Nanobody replacements at a peptidylprolyl isomerase interface

The target, a peptidylprolyl isomerase sequence from Flavobacteriales: MGKVTESEKKSIKAKFLEFQKKGLLSYGKYLKEQQESASKSESKDAYKKYISEQIESNNRRIKEIDDKSDEELDVTNNN

The starting binder, a nanobody: QVKLQQSGGGLVQPGGSLRLSCAASESITDVFVMGWYRQAPGNQRELVATIAFPGYTEYADSVKGRFTISRDNAKNTVYLQMNNLEPGDTAVYYCNLLILRGPNPLEQYWGQGTQVTVSS

Modelled complex:
């Protein structure tokens, strides 16, 4: 790595976590739309179960990202 | 320990194209963010493009419409396709990877850097 300051390293981590959260939120919206579509159609139970499991996994990941974001912000603020 | 291997840089004339690659040494099966930063001499490192699981992308305004980030899941490789290159795109390009592995501390890795030079 080139000459990256400690402040820049912390900012890079925070920004990447922000982007990851945006990605998970966007994916969650897509999954909810798929769930609604499956409920209105004759979709197979296996597909409905798969979508529900993906939503649960995605929500868990959002919480993990939030927890990690709080950790990184606390370290940065407590310089 | 993940290693990031970059390739694809070089010298091109204005208007030319290059594709940068960033290969991760192991499979990343869950939450990650990869991004490309660039740094020209005397400047701060600039975020260029990011891709976050499962496919969310963002770009710096200065490269929108010209650069495209993509991922080959099977090869654990992220690409930056750079079209219509301008002299202002001249920089060392670094890939970055952030991984969340369950309860473990957040991991961050950097590639070695790839020089891109756009010169007439």
């Amino acid at each position: 790595m080139g000459k990256v300051t400690e402040s820049e390293k912390k900012s890079i981590k925070a920004k990447f976590l922000e982007f990851q959260k945006k990605g998970l939120l966007s994916y969650g919206k897509y999954l909810k739309e798929q769930q609604e579509s499956a409920s209105k159609s004759e979709s197979k139970d296996a597909y409905k179960k798969y979508i529900s499991e993906q939503i649960e996994s995605n929500n868990r990941r959002i919480k993990e990202i939030d927890d990690k974001s709080d950790e990184e912000l606390d370290v940065t603020n407590n310089n | 320990q993940v290693k990031l291997q970059q390739s694809g840089g070089g010298l091109v004339q204005p208007g030319g194209s290059l594709r940068l690659s960033c290969a991760a040494s192991e499979s990343i099966t869950d939450v990650f963010v990869m991004g490309w930063y660039r740094q020209a001499p005397g400047n701060q490192r600039e975020l260029v493009a990011t891709i976050a699981f499962p496919g969310y992308t963002e770009y710096a305004d200065s490269v929108k419409g010209r650069f495209t980030i993509s991922r080959d899941n099977a090869k654990n490789t992220v690409y930056l396709q750079m079209n219509n290159l301008e002299p202002g795109d001249t920089a060392v390009y670094y890939c970055n990877l952030l991984i969340l592995r369950g309860p473990n501390p957040l991991e961050q890795y950097w590639g070695q850097g790839t020089q891109v030079t756009v010169s007439s």

The site is a helical surface where the target's Phe16 and Phe19 lie among polar residues such as Gln20, Lys22, Arg61 and Lys68. The binder meets it with all three CDR loops and some framework. Numbering runs sequentially along each chain, without an antibody scheme. Every structure here is a model, and every verdict on binding comes from computation rather than measurement. Each trial alters the best design so far and is compared with it.

1. Q: Binder Tyr56 in CDR2 rests against target Lys22 and Gly23. What does Tyr56 to Asp do? A: The replacement is computed to be unfavorable and is dropped. No reliable pose emerges. A short carboxylate probably cannot replace a ring lying over the helix, even beside a lysine.

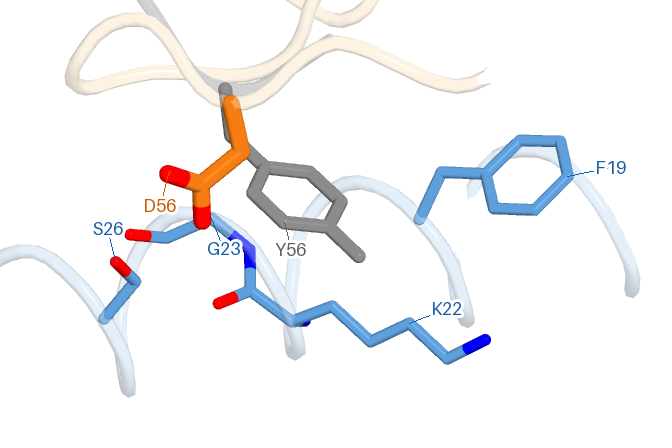
Tyr56 to Asp, overlaid on the earlier pose near target Lys22 and Gly23, with the old side chain gray, the new one orange and target residues blue. Throughout, dashed lines are the polar contacts of just the one model drawn; the description keeps to bonds found in a majority of the models.

2. Q: Binder Glu58 contacts target Phe19 and forms a salt bridge with Lys22. How does Glu58 to Tyr fare? A: It is computed to be unfavorable, so Glu58 stays. The binding position is uncertain, but tyrosine lacks the charge for that bridge, a plausible cost.

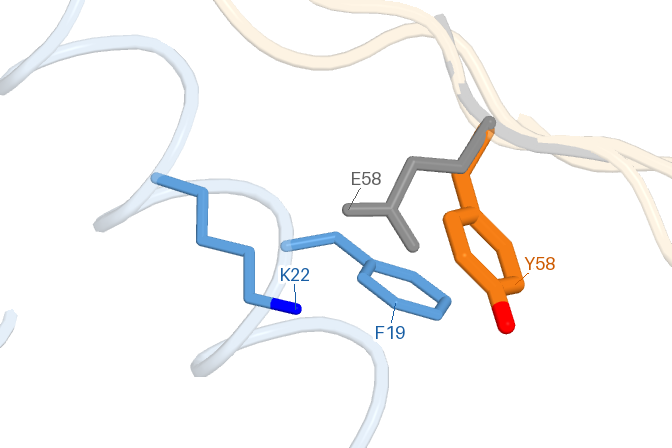
Glu58 to Tyr, overlaid on the earlier pose near target Phe19 and Lys22.

3. Q: Binder Asp30 in CDR1 has no consistent target contact. What follows from Asp30 to Ile? A: The effect is computed to be unfavorable, and Asp30 remains. The variant has no dependable pose, and the contacts do not explain why.

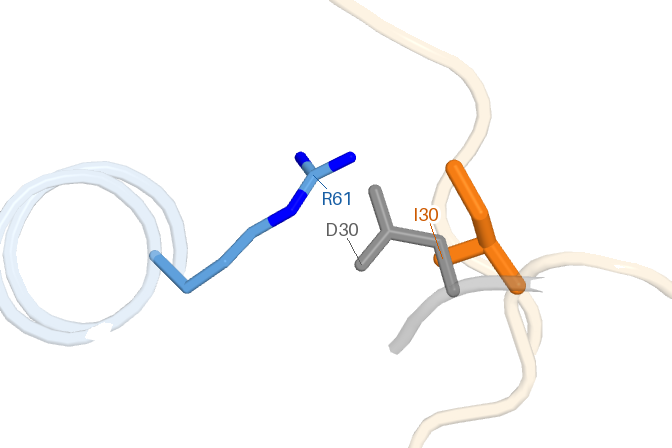
Asp30 to Ile, overlaid on the earlier pose near target Arg61.

4. Q: Binder Pro105 in CDR3 grazes target Lys68. What happens with Pro105 to Thr? A: This is computed to be strongly favorable and is carried forward. The pose shifts, leaving Thr105 just touching target Asp74. Binder Asn104 trades its hydrogen bond to target Lys68 for backbone pairing with Asp74. Binder Tyr37 and Leu98 gain target Lys15, while binder Trp110 leaves target Ile12. Removing proline's constraint may let CDR3 align with the target's strand.

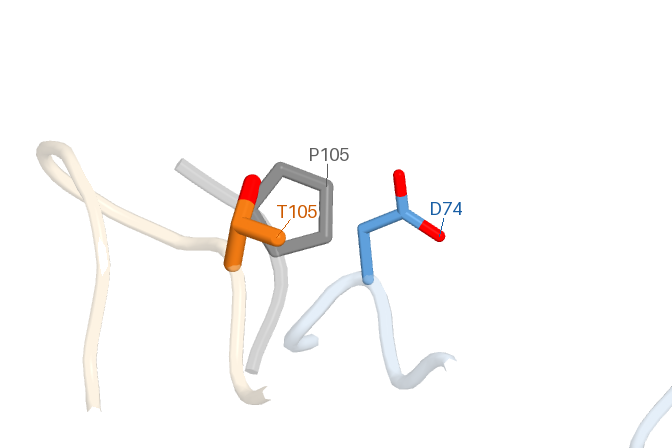
Pro105 to Thr near target Asp74, with the old binder laid onto the new pose.

5. Q: Binder Asp30 now forms a salt bridge with target Arg61, and binder Pro54 sits against target Gly23 and Tyr27. What about Asp30 to Gln with Pro54 to Thr? A: The pair is computed to be strongly unfavorable and is discarded. Gln30 holds no steady contact, Thr54 only brushes target Gly23 and Leu24, and binder Phe53 loses its backbone bond to target Gln20. Lost charge, looser CDR2 packing or both could be responsible.

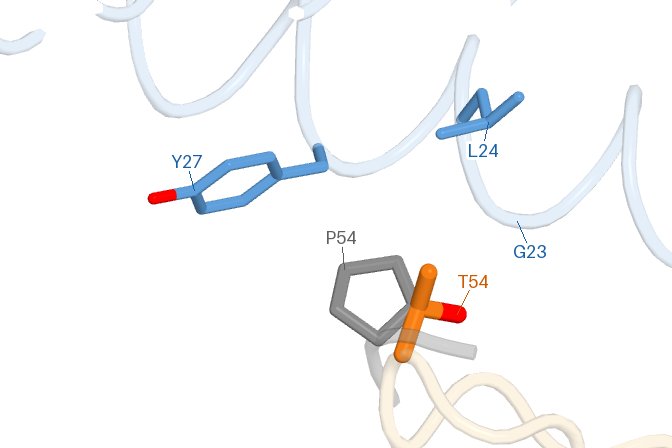
Pro54 to Thr beside target Gly23, Leu24 and Tyr27.

6. Q: Binder Tyr56 covers target Lys22 and Gly23, while binder Leu100 contacts target Phe16 and Lys68. How do Tyr56 to Asp and Leu100 to Met fare together? A: They are computed to be very unfavorable, and neither is kept. No trustworthy pose results. Asp56 was already costly alone, so the methionine's share is unknown.

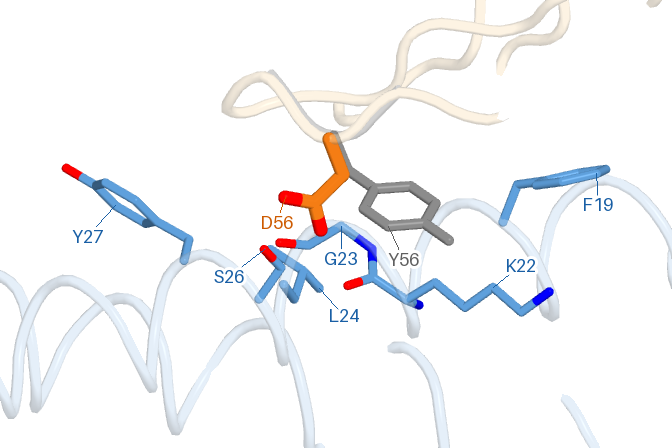
Tyr56 to Asp, overlaid on the earlier pose near target Lys22, Gly23 and Tyr27.

7. Q: Binder Val31 touches target Gln20, and binder Pro103 bonds through its backbone to target Lys68. What comes of Val31 to Arg with Pro103 to Arg? A: The combination is computed to be favorable, and both are adopted. Arg31 only skims target Phe16 and Gln20, while Arg103 keeps the backbone bond. These contacts neither explain the gain nor show which replacement supplies it.

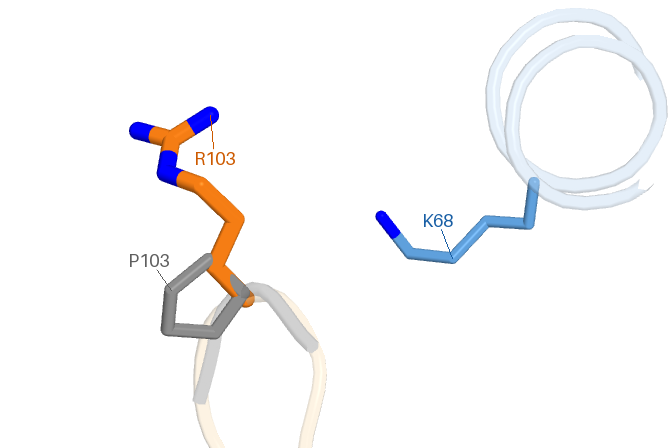
Pro103 to Arg beside target Lys68.

8. Q: Binder Phe53 lies against target Leu24 and Arg61. Binder Leu106 nestles among target Ile12, Lys13, Phe16, Leu73 and Val75, pairing its backbone with Asp74 and Thr76. What do Phe53 to Asn and Leu106 to Ser do? A: Their joint effect is computed to be heavily unfavorable, so both are dropped. The pose is unresolved. Small polar groups probably leave two hydrophobic patches poorly covered, though their effects cannot be separated.

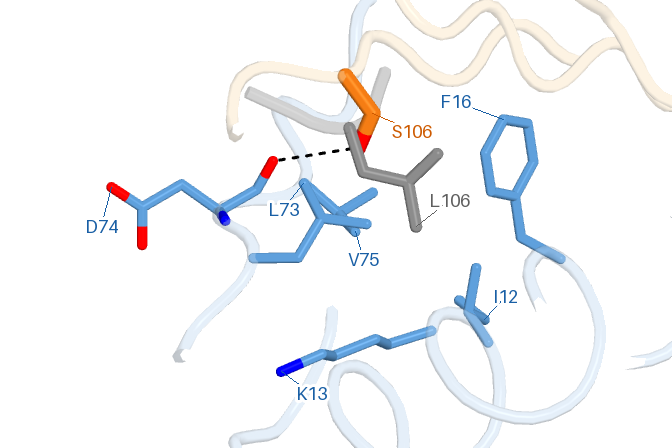
Leu106 to Ser among target Ile12, Phe16, Leu73 and Val75.

9. Q: Binder Asn104 pairs its backbone with target Asp74. What does Asn104 to Arg bring? A: It is computed to be favorable and joins the best design so far. The pairing persists. Binder Phe53 gains packing on target Gln20 and binder Pro54 on target Leu24, while binder Leu100 leaves target Lys68. Positive charge may suit the target's nearby Glu71, Glu72 and Asp74, although no salt bridge appears.

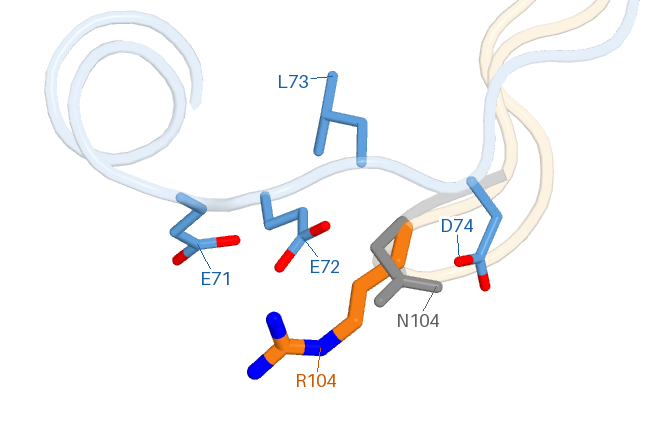
Asn104 to Arg near target Glu71, Glu72 and Asp74.

10. Q: Binder Leu106 fills the pocket between the target's helix and strand. How does Leu106 to Ile compare? A: The replacement is computed to be unfavorable, and leucine stays. Ile106 keeps the backbone pairing but loses target Ile12 and Val75. Despite new contacts from neighboring binder residues, branching nearer the backbone seems to fit this pocket less well.

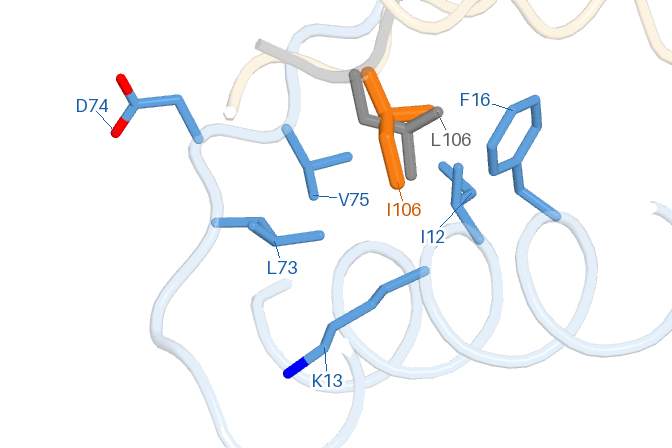
Leu106 to Ile among target Ile12, Phe16, Leu73 and Val75.

11. Q: Binder Ala52 touches target Phe19, and binder Leu106 occupies its pocket. What results from Ala52 to Ser with Leu106 to Met? A: Computed to be markedly unfavorable, the pair is set aside. Ser52 bonds to the backbone of target Phe19, but Met106 loses target Lys13 and Leu73. Binder Val33 and Phe53 let go of target Gln20, and binder Arg31 approaches the like-charged target Lys68. Either replacement could be disturbing the fit.

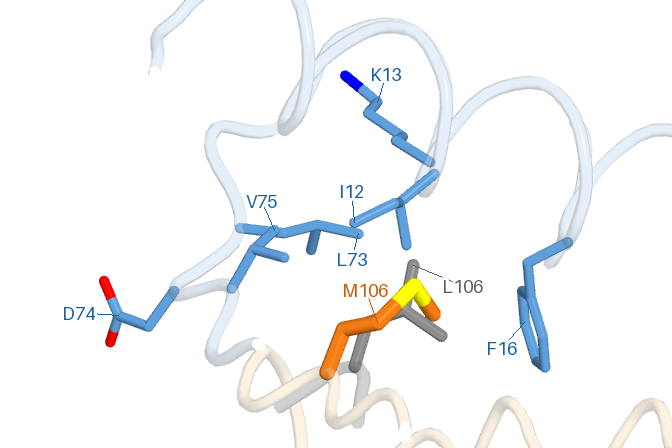
Leu106 to Met among target Lys13, Phe16 and Leu73.

12. Q: Binder Thr105 lightly touches target Asp74. What is the effect of Thr105 to Asn? A: It is computed to be about neutral, and Thr105 is retained. Asn105 makes the same slight contact, suggesting that the earlier gain owed more to removing proline than to threonine itself.

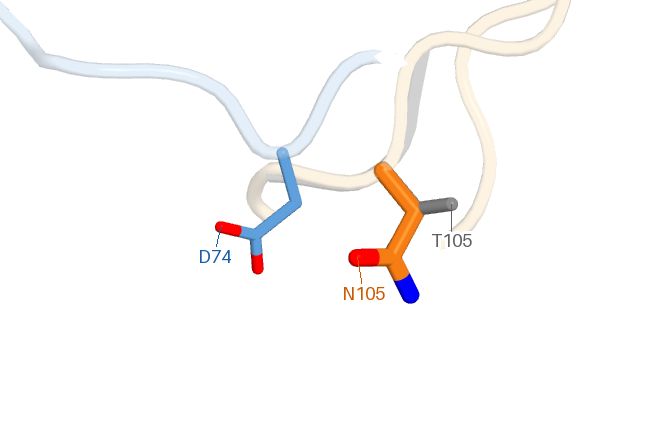
Thr105 to Asn beside target Asp74.

13. Q: The backbone of binder Phe32 hydrogen bonds to target Gln20. What does Phe32 to Asn do? A: The result is computed to be unfavorable, so Phe32 remains. Asn32 has no lasting target contact, and binder Phe53 also loses Gln20. The ring may support the loop shape that presents these backbone groups.

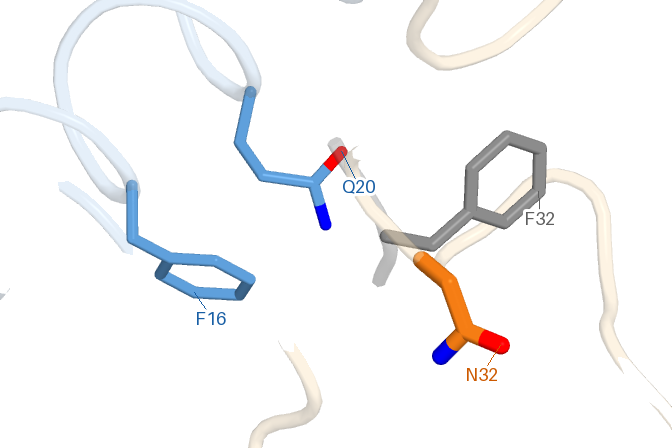
Phe32 to Asn near target Phe16 and Gln20.

14. Q: Binder Arg103 bonds through its backbone to target Lys68, and binder Thr105 brushes target Asp74. How do Arg103 to Trp and Thr105 to Gly fare? A: Together they are computed to be sharply unfavorable and are left out. No pose can be trusted. Added bulk, lost charge or glycine's flexibility might unsettle CDR3.

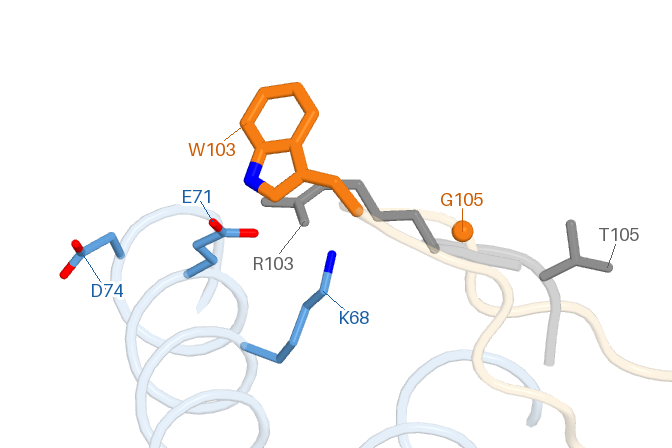
Arg103 to Trp and Thr105 to Gly near target Lys68, Glu71 and Asp74.

15. Q: Binder Arg31 skims target Phe16, Gln20, Arg61 and Glu64, while binder Arg104 pairs with target Asp74. What follows from Arg31 to Ile with Arg104 to Asn? A: This is computed to be strongly unfavorable, and both arginines stay. Ile31 packs against target Phe16, Gln20 and Arg61, and Asn104 keeps the pairing, but binder Phe53, Pro54 and Leu106 each lose a contact. Undoing trial 9 probably explains part of the loss; the isoleucine's role is unclear.

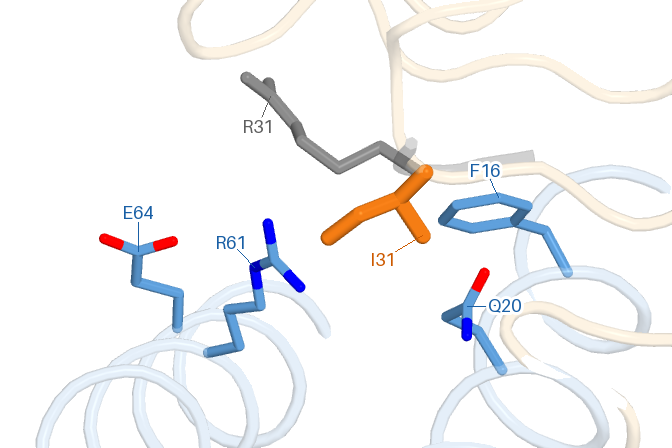
Arg31 to Ile near target Phe16, Gln20, Arg61 and Glu64.

16. Q: Binder Asn96 just reaches target Lys15. What about Asn96 to Trp? A: The replacement is computed to be unfavorable and is not kept. Trp96 lies against Lys15, but binder Phe53 loses target Gln20 and binder Glu58 nears the like-charged target Glu18. The large ring may nudge the binder out of place.

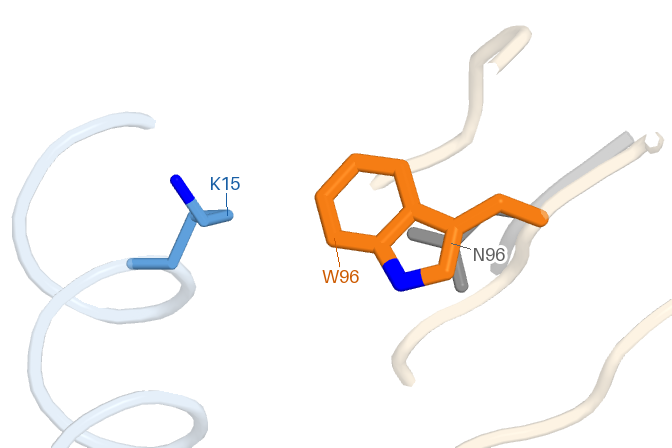
Asn96 to Trp beside target Lys15.

17. Q: Binder Val33 sits against target Phe16, Phe19 and Gln20. How does Val33 to Ile fare? A: Its effect is computed to be strongly unfavorable, so valine stays. Ile33 keeps both phenylalanines but loses Gln20, and the packing of binder Phe53 and Pro54 loosens. This central spot apparently has no room for an extra carbon.

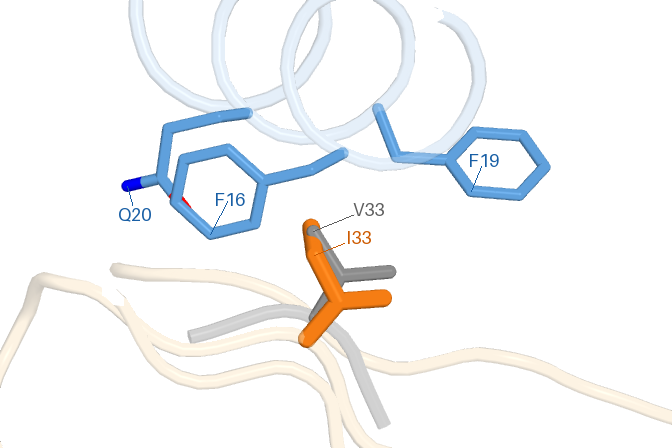
Val33 to Ile against target Phe16, Phe19 and Gln20.

18. Q: Binder Phe53 contacts target Gln20, Leu24 and Arg61, with a backbone bond to Gln20. What happens with Phe53 to Val? A: It is computed to be unfavorable and is dropped. Val53 only grazes target Gln20 and Gly23, and binder Asp30 loses its bridge to target Arg61. Valine is probably too short to span the patch.

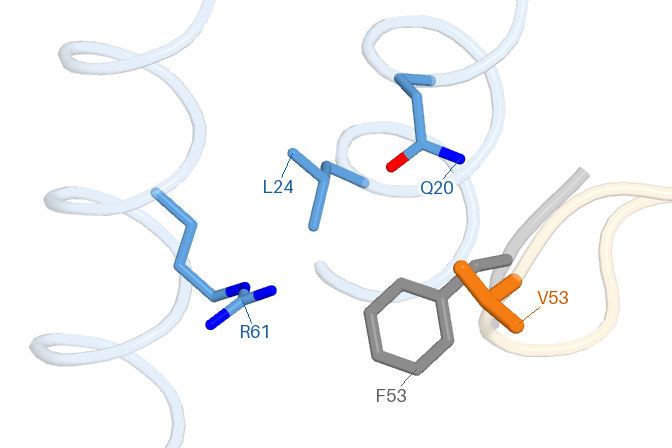
Phe53 to Val near target Gln20, Leu24 and Arg61.

19. Q: With binder Phe53 spanning that same patch, what does Phe53 to Thr do? A: The change is computed to be unfavorable, leaving Phe53 in place. Thr53 keeps the backbone bond to target Gln20 and adds a side-chain one, but the ring's packing and binder Asp30's salt bridge disappear. As with valine, lost reach seems to be the cost.

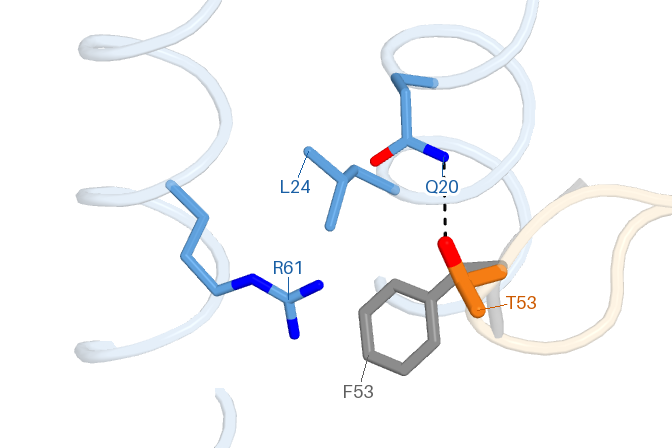
Phe53 to Thr near target Gln20, Leu24 and Arg61.

The best design overall comes from trial 9 and carries Val31 to Arg, Pro103 to Arg, Asn104 to Arg and Pro105 to Thr. It is computed to be far more favorable than the start, with a confidently modelled interface.

Its sequence: QVKLQQSGGGLVQPGGSLRLSCAASESITDRFVMGWYRQAPGNQRELVATIAFPGYTEYADSVKGRFTISRDNAKNTVYLQMNNLEPGDTAVYYCNLLILRGRRTLEQYWGQGTQVTVSS

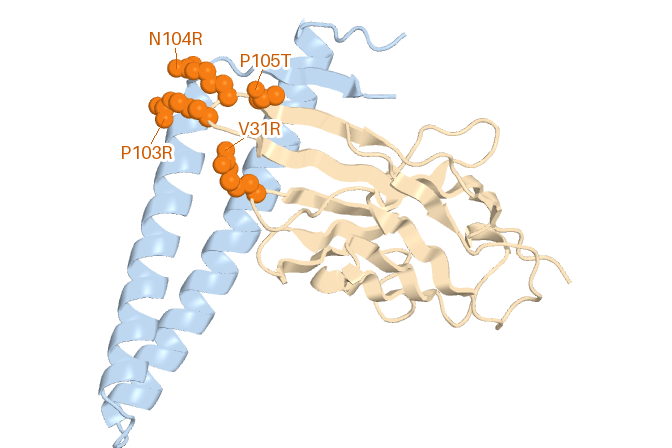
The final complex, with the target pale blue, the binder pale orange and side chains that differ from the start as orange spheres.

On the target's helical face, the predictions favor closely fitted nonpolar side chains. Binder Val33, Leu47, Thr50, Ala52, Leu98 and Leu100 cover target Phe16 and Phe19. Rings suit binder positions 32, 53 and 56, with the backbones of Phe32 and Phe53 bonding to target Gln20. Acidic side chains at binder positions 30 and 58 meet target Arg61 and Lys22.

Along the target's strand, the predictions favor a CDR3 whose backbone pairs with Asp74, Thr76 and Asn78 through binder positions 104, 106 and 108. That calls for arginine at 104, threonine or asparagine rather than proline at 105, and leucine in the pocket at 106. The arginines at 31 and 103 are supported only as a pair.

The predictions argue against extra bulk at binder positions 33 and 96, shrinking those rings, removing the acids and reshaping Leu106. A new hydrogen bond or local contact is a poor trade when packing around target Gln20 and Leu24 is lost.